# Side-chain changes in a minibinder against a VapC family toxin

## The starting design

The target is a VapC family toxin from a type II toxin-antitoxin system of Bacillaceae, possibly one domain of the full protein. The binder is a helical minibinder of 94 residues. All structures and binding effects described here are computed, not measured, and may be mistaken.

Target sequence: MCRKLIDSNIWVAHEMGYPDVVFYIRELIKSEQSLVINTVIEMELMSHYEIETNPIVKQIREDYVYKMIDEIIDITSPIAMKAGEIRRKAKLFGRRVPKGPDALIAATAIVHRIPLVSNNDKDFKWISEYFDFPLINPITNHTDFQEFQQMYKRKRENM

Starting binder sequence: DEEDEEEERREFEALLERYEEIFRVLAKLAKDEDDKKFAPRFLEFLARFRKLFRQDDEPTEKEIIELIILYASWYILYFFAHVDDLDEIEELLR

Computed backbone of the complex, before any changes:
């Protein structure tokens, strides 16, 4: 109840300033919740190519990882084994098989018993139900978010 | 240091007010469809966010970092994208 594992797509939505996500993260901070990632999410946040070319973007991503995020969970053998199980169960059940990064993210939530905050319901919903961990998606209007995201991308491309 | 934190807080509140004024100009100028559609939403968001920040008695370091991140991201996105409007923006910030 004190920790939230927060997927990259939520951090990116926060960076864009999407209101639902900003207010959700603000509420976690006000209620003194621990903001958690794993090293897969860390890699995804630090993979943005503008880190190489824009010092402000670099500072933003470093501020997330080193200042806002309270805990970074390493990928351990138990997490990797759970991710393998998730992928086997997906295939056995005729479900979409999550790619390795998403499987490792879900596995971290399972092994550490942390609620997962993500906009990837497509991969995580059945996993959350089968393995019994909370899945939270603060983005409730998918069309509105897509329009917001497209505006953000167009503005960034015109820079 | 408490004195440094109070000065940083005042500076960020002033930046919040300045940034809100910038978006007000962008909403009035509305030169493309993205500005017409989303500048008013960002104004509403910033006004709500500023109100929440003022309700906090002593903002935490994490709350200050969150504000820095959001303003840096929005500063990059809108201020530099509208560099041709710098004279109008400077006039508003006097």
């Amino acid at each position: 109840m004190c920790r939230k594992l927060i997927d990259s797509n939520i951090w990116v939505a926060h960076e864009m300033g999407y209101p639902d996500v900003v207010f959700y993260i603000r509420e976690l901070i006000k209620s003194e919740q621990s903001l958690v990632i794993n090293t897969v999410i860390e890699m995804e946040l630090m993979s943005h190519y503008e880190i190489e070319t824009n010092p402000i973007v670099k500072q933003i991503r470093e501020d997330y990882v080193y200042k806002m995020i309270d805990e970074i969970i390493d990928i351990t053998s138990p997490i990797a084994m759970k991710a393998g199980e998730i992928r086997r169960k997906a295939k056995l059940f005729g479900r979409r098989v999550p790619k390795g990064p998403d499987a490792l993210i879900a596995a971290t939530a399972i092994v550490h018993r942390i609620p997962l905050v993500s906009n990837n319901d497509k991969d995580f919903k059945w996993i959350s139900e089968y393995f019994d961990f909370p899945l939270i998606n603060p983005i409730t209007n998918h069309t509105d978010f897509q329009e917001f995201q497209q505006m953000y991308k167009r503005k960034r491309e015109n820079m | 240091d408490e004195e440094d934190e109070e000065e940083e807080r005042r500076e960020f509140e002033a930046l919040l007010e300045r940034y809100e004024e910038i978006f007000r100009v962008l909403a009035k100028l509305a030169k493309d469809e993205d500005d017409k559609k989303f500048a008013p939403r960002f104004l509403e968001f910033l006004a709500r966010f500023r109100k929440l920040f003022r309700q906090d008695d002593e903002p935490t370091e994490k709350e200050i970092i969150e504000l820095i991140i959001l303003y840096a991201s929005w500063y990059i996105l809108y201020f530099f994208a509208h560099v041709d409007d710098l004279d109008e923006i400077e006039e508003l910030l006097r």

The binder meets the target mainly through its second and third helices. Helix 2 lays Phe38 and Phe42 against the target's Phe148 and Met151, with salt bridges on either side. Further along, its Phe45 and Phe49 cover the target helix that carries Pro19, Val22, Phe23 and Arg26. Helix 3 runs from the target's Ile29 and Met68, past His14 and Glu15, to Ile56 and Arg156.

Each trial alters the working design, the best one so far, and is compared with it.

## Helix 2 and the target's C-terminal region

Trial 1 changes the binder's arginine 41, which forms a salt bridge with the target's Asp144, to histidine. With histidine in place, the binder is predicted to bind less well, and the change is dropped. The model finds no reliable placement for this variant. Histidine is shorter than arginine and mostly neutral, so it probably cannot sustain the ion pair.

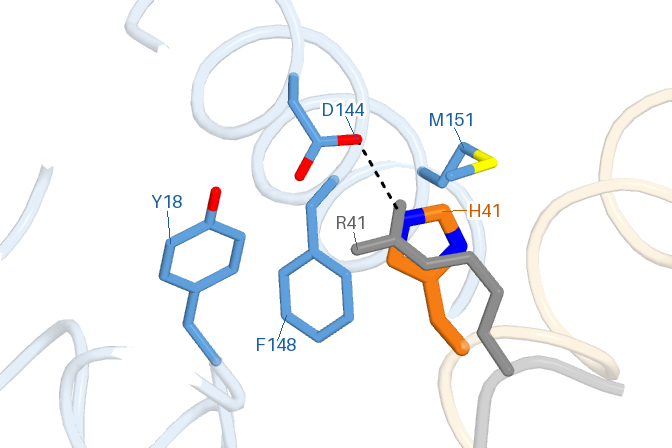
Arginine 41 to histidine near the target's Asp144 and Phe148, with the old side chain in gray, the new one in orange and target residues in blue. Dashes in these pictures mark polar contacts in a single prediction; the text counts only contacts that most of the models share.

Trial 2 changes the binder's phenylalanine 38 to lysine. The ring rests against the target's Glu147, Phe148 and Met151. According to the prediction, the variant binds worse than the working design, which stays as it is. Its position on the target is uncertain, but a charged amine is likely to be costly against phenylalanine and methionine, even with a glutamate nearby.

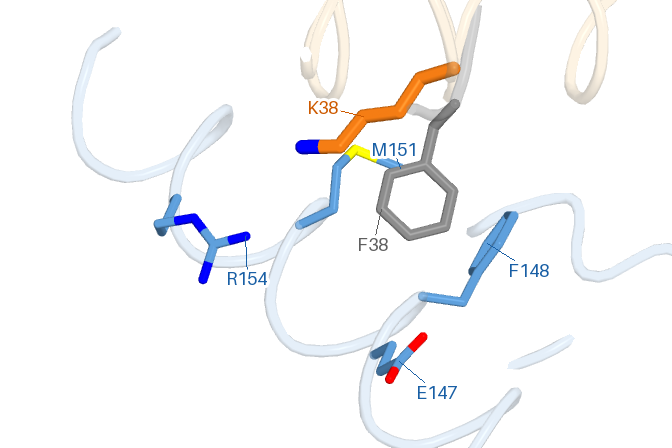
Phenylalanine 38 to lysine, overlaid on the earlier design's pose, with the target's Glu147, Phe148 and Met151.

## The middle of helix 3

Trial 3 changes the binder's leucine 70, which lies against the target's His14 and Val22, to threonine. Predicted binding is essentially unaffected, and leucine stays. Threonine only grazes those residues, and nearby contacts shift. The binder's Glu63 trades its salt bridge with the target's Arg26 for a backbone hydrogen bond, while the binder's Ile65 takes over from Ile69 against the target's Asp63. Either the leucine contributes little or these adjustments compensate.

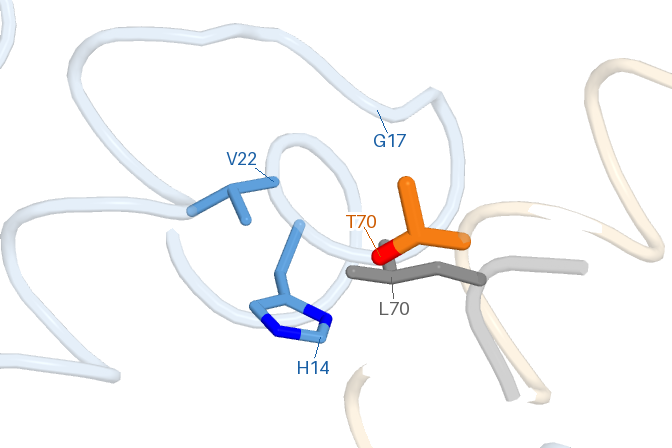
Leucine 70 to threonine, with the target's His14, Gly17 and Val22.

Trial 4 changes the binder's isoleucine 65 to leucine, leucine 70 to methionine and serine 73 to isoleucine. Ile65 touches the target's Lys67 and Met68, Leu70 touches His14 and Val22, and Ser73 hydrogen-bonds to the backbone of Glu15. The computation flags a possible loss of affinity, and the set is discarded. No dependable pose emerges. Replacing the serine hydroxyl with a bulky nonpolar group is one plausible cause, though the trial cannot separate the changes.

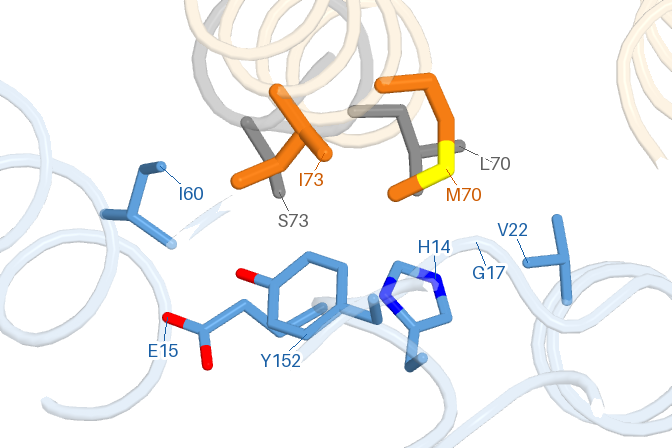
Leucine 70 to methionine and serine 73 to isoleucine, with the target's His14, Glu15 and Val22.

## Salt bridges and the Phe148 patch

Trial 5 changes the binder's arginine 41, the partner of the target's Asp144, to leucine. With leucine there, the binder is expected to bind more weakly, so arginine remains. The model again cannot place the variant with confidence. Neither histidine nor leucine offers a long, positively charged side chain, which suggests that reach and charge matter here.

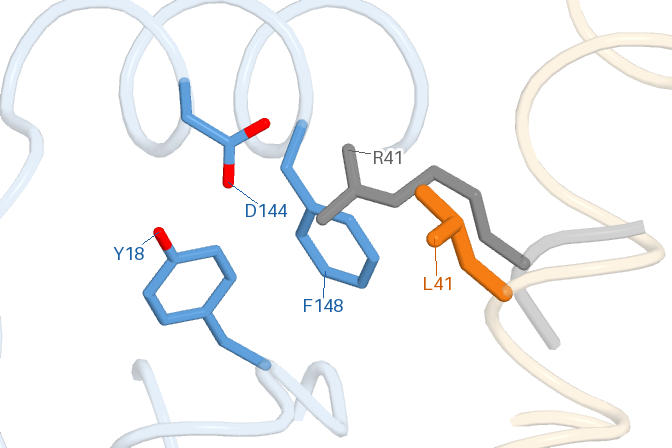
Arginine 41 to leucine, with the target's Tyr18, Asp144 and Phe148.

Trial 6 changes the binder's glutamate 63 to aspartate. The glutamate lies along the target's Arg26 and forms a salt bridge with it. The variant is predicted to bind about as well as the working design and is not adopted. Aspartate keeps the salt bridge but loses the packing, while the binder's Glu66 now lies against that arginine. The preserved charge pair probably makes the shorter chain tolerable.

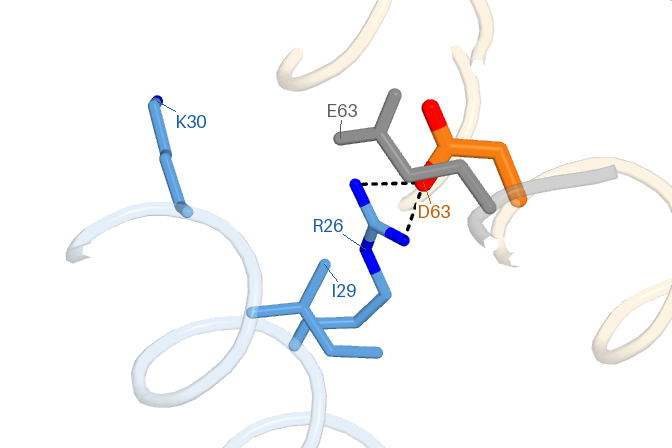
Glutamate 63 to aspartate, with the target's Arg26, Ile29 and Lys30.

Trial 7 changes the binder's lysine 37, paired with the target's Glu147, to asparagine. Modelled binding suffers, and lysine is retained. The variant has no well-defined pose. Asparagine cannot form the salt bridge and also favors helices less than lysine does, so either effect could contribute.

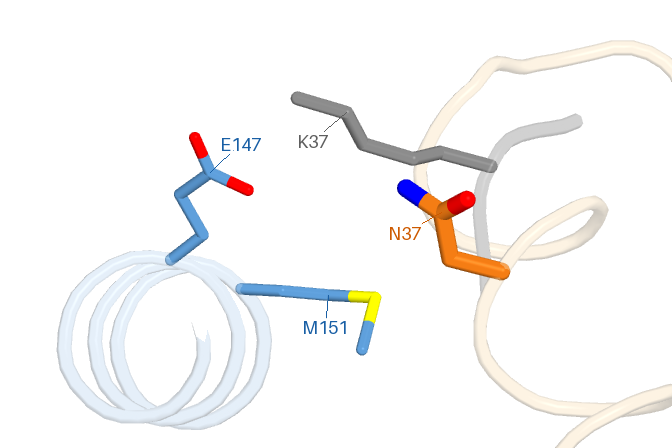
Lysine 37 to asparagine, with the target's Glu147 and Met151.

Trial 8 changes the binder's phenylalanine 38, set against the target's Glu147, Phe148 and Met151, to leucine. The prediction indicates little effect on affinity, and the working design is unchanged. Leucine loses touch with Glu147 but still covers Phe148 and Met151. This position appears to need a nonpolar surface more than an aromatic ring.

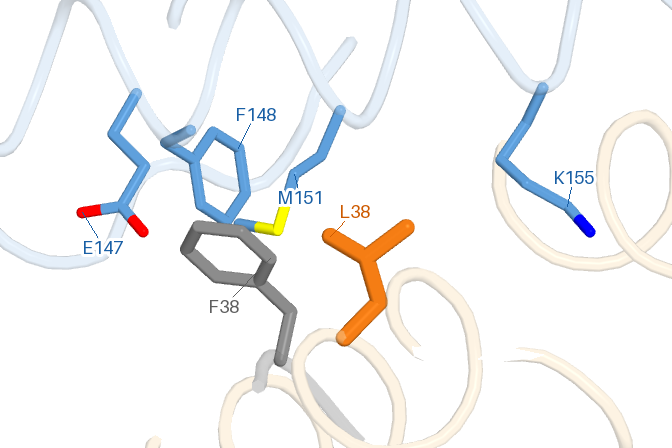
Phenylalanine 38 to leucine, with the target's Glu147, Phe148 and Met151.

## The end of helix 3

Trial 9 changes the binder's isoleucine 76, which touches the target's Ile56 and Met159, to aspartate. With aspartate in place, the binder is predicted to bind better, and this variant becomes the working design. Asp76 stays against the target's Ile56, hydrogen-bonds to Asn54 and forms a salt bridge with Arg156. These polar partners probably outweigh both the lost Met159 contact and the nearby negative charge of the target's Glu50. A site occupied by a hydrophobic residue can still have polar groups within reach.

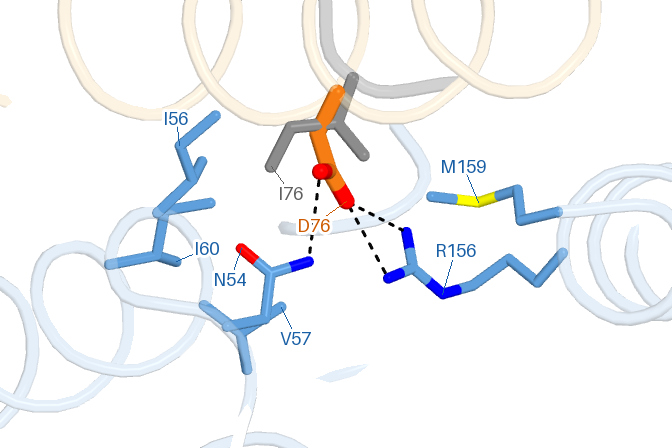
Isoleucine 76 to aspartate, with the target's Asn54, Ile56, Arg156 and Met159.

## The hydrophobic contacts and their borders

Trial 10 changes the binder's phenylalanine 38 to histidine, again at the patch formed by the target's Glu147, Phe148 and Met151. According to the prediction, the variant binds worse than the working design, so it is set aside. Histidine still reaches Phe148 and Met151, and elsewhere the binder's Glu66 loses its salt bridge with the target's Arg26. Leucine touches the same residues without a predicted penalty, so the polarity of histidine is the likelier explanation.

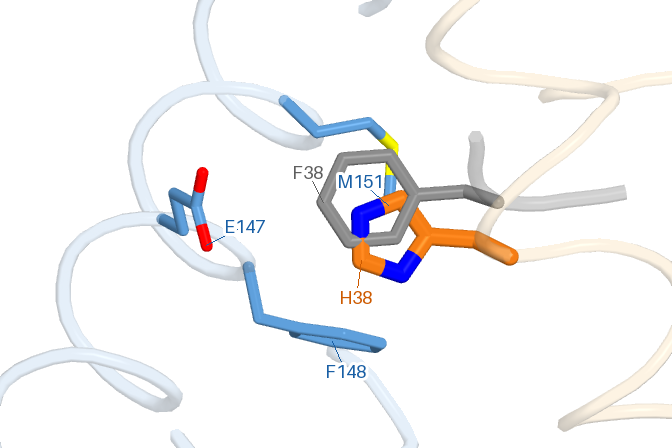
Phenylalanine 38 to histidine, with the target's Glu147, Phe148 and Met151.

Trial 11 changes the binder's phenylalanine 38 to glycine, lysine 62 to alanine and leucine 77 to glutamine. Phe38 covers the target's Phe148 patch, Lys62 touches Ile29 and pairs with Asp70, and Leu77 sits against Tyr152, Lys155 and Arg156. Computed binding falls sharply, and none of the changes is kept. The model cannot settle on a pose. The set removes nonpolar bulk from both helices, eliminates a salt bridge and puts a flexible glycine into a helix, but the share of each change is unknown.

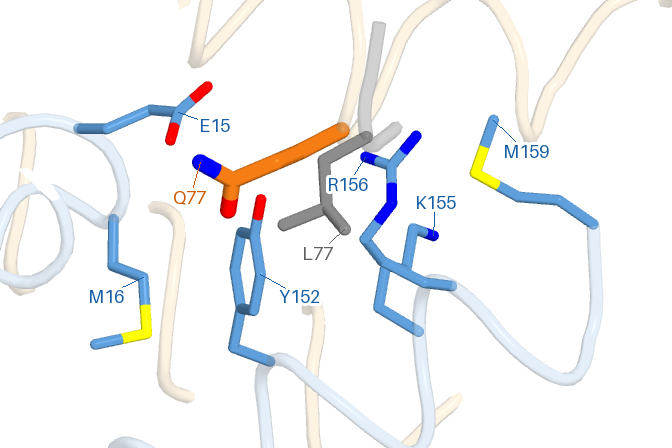
Leucine 77 to glutamine, with the target's Tyr152, Lys155 and Arg156.

Trial 12 changes the binder's phenylalanine 45, which covers the target's Pro19, Val22 and Phe23, to arginine. The model points to a loss of affinity, so phenylalanine stays. Arginine touches Pro19 and Phe23 but no longer Val22. A flexible, charged side chain probably fills this nonpolar site less well than the ring.

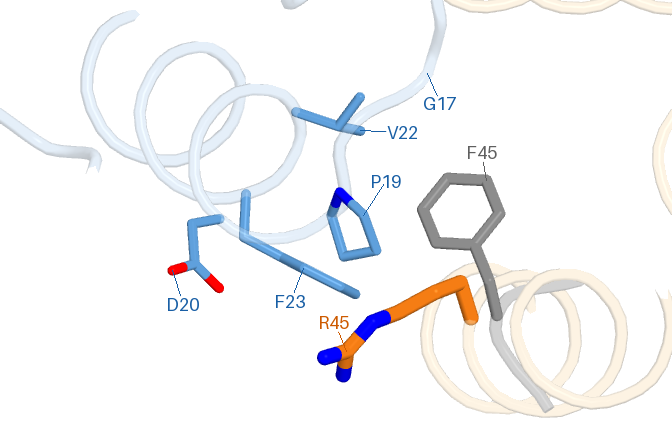
Phenylalanine 45 to arginine, with the target's Pro19, Val22 and Phe23.

Trial 13 changes the binder's arginine 48, which leans on the target's Phe23, to lysine. With lysine in place, the binder is expected to bind much the same, and the change is not carried forward. Lysine makes the same contact, presumably because either long, basic side chain can lie along the ring.

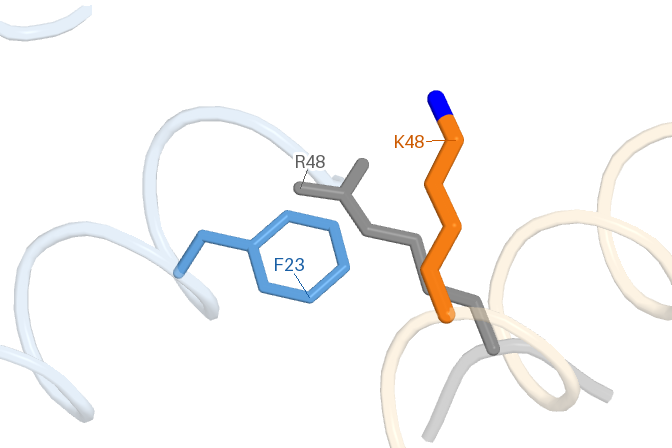
Arginine 48 to lysine, with the target's Phe23.

Trial 14 changes the binder's phenylalanine 38 to methionine, phenylalanine 42 to tyrosine and alanine 72 to leucine. Both phenylalanines touch the target's Phe148 and Met151, Phe38 also touches Glu147, and Ala72 meets Ile60. The variant is predicted to bind better than the working design and replaces it.

Met38 covers the target's Phe148, Met151 and Tyr152. Tyr42 lies against the target's Gly17 and Phe148 and hydrogen-bonds to the backbone of Met16, while Leu72 extends across Ile56, Gln59 and Ile60. The binder's Asp32 and Lys37 lose their salt bridges, although Lys37 gains contact with the target's Met151. Broader packing and the new hydrogen bond may explain the result, but no single change can be credited.

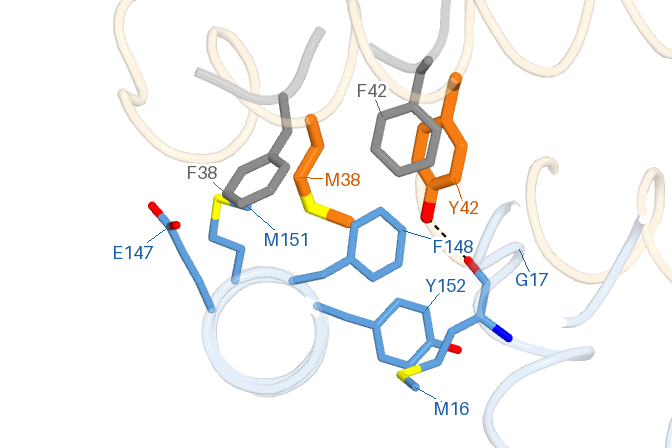
Phenylalanine 38 to methionine and phenylalanine 42 to tyrosine, with the target's Met16, Gly17, Phe148, Met151 and Tyr152.

## The surface around the target's Arg26

Trial 15 changes the binder's aspartate 35 to proline, arginine 48 to glutamate and phenylalanine 49 to glutamate. Asp35 pairs with the target's Lys155, Arg48 touches Phe23, and Phe49 lies against Phe23 and Arg26. Predicted binding suffers greatly, and the set is discarded.

Glu49 forms a salt bridge with the target's Arg26, but Pro35 and Glu48 make no consistent contact. The binder also loses the salt bridge from Asp34 to the target's Arg154 and the hydrogen bond from Tyr42. Proline may distort helix 2, and the glutamates give up packing on the target's Phe23. The new ion pair apparently cannot offset the combined losses.

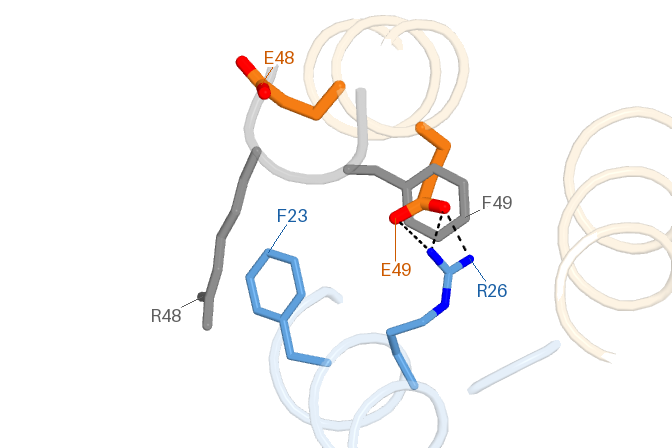
Phenylalanine 49 to glutamate and arginine 48 to glutamate, with the target's Phe23 and Arg26.

Trial 16 changes the binder's glutamate 66 to phenylalanine. The glutamate hydrogen-bonds to the target's His14, touches Met68 and forms a salt bridge with Arg26. The computation indicates a gain in affinity, and the change joins the working design.

Phe66 sits among the target's His14, Val22, Ile25, Arg26, Ile29 and Met68, with a backbone hydrogen bond to His14. The binder's Glu63 gains a salt bridge with the target's Lys30, while the binder's Leu52 loses contact with the target's Phe23. The pocket is largely nonpolar, so filling it with a ring is probably worth more than the lost ion pair.

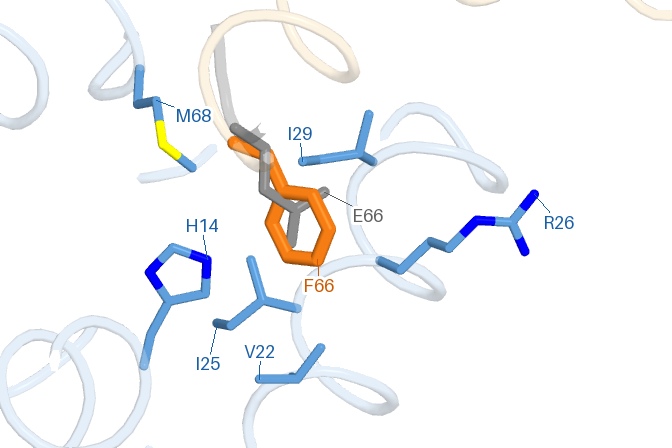
Glutamate 66 to phenylalanine, with the target's His14, Val22, Ile25, Arg26, Ile29 and Met68.

## The resulting interface

The best design overall comes from trial 16 and differs from the start by Met38, Tyr42, Phe66, Leu72 and Asp76. It is predicted to bind far better than the starting design, with a confidently modelled interface in which the binder's Lys37 again pairs with the target's Glu147.

Final binder sequence: DEEDEEEERREFEALLERYEEIFRVLAKLAKDEDDKKMAPRYLEFLARFRKLFRQDDEPTEKEIIFLIILYLSWYDLYFFAHVDDLDEIEELLR

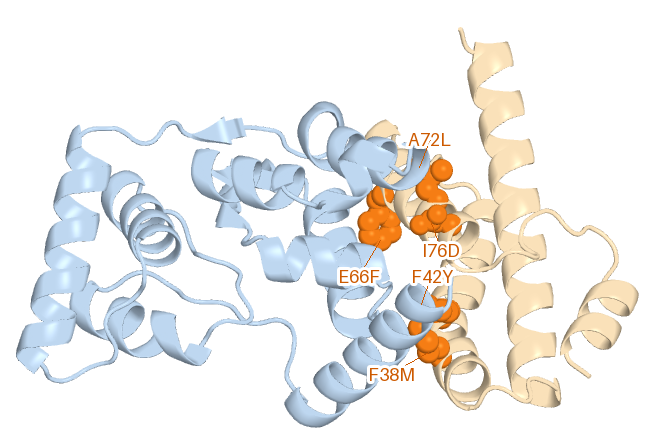
The whole final complex, with the target in pale blue, the binder in pale orange and the side chains that differ from the start as orange spheres.

## What the target favors

The predictions favor nonpolar side chains at three main sites. Binder position 38 suits phenylalanine, leucine or methionine against the target's Phe148 and Met151. Position 45 suits phenylalanine over the target's Pro19, Val22 and Phe23, and position 66 suits a ring in the pocket lined by the target's Val22, Ile25, Ile29 and Met68. The binder's Tyr42 and Leu72 are supported only as a set with Met38.

Around these sites, the predictions favor matched charges: Arg41 for the target's Asp144, Lys37 for its Glu147, and Asp76 for its Arg156 and Asn54. The binder tolerates aspartate at 63, lysine at 48 and threonine at 70 with little computed effect.

The predictions argue against polar or charged residues at binder positions 38 and 45, and against shorter, uncharged ones at 37 and 41. Changes tested only in groups also counsel caution about glycine or proline in helix 2, and about giving up the binder's Phe49, Lys62, Ser73 or Leu77.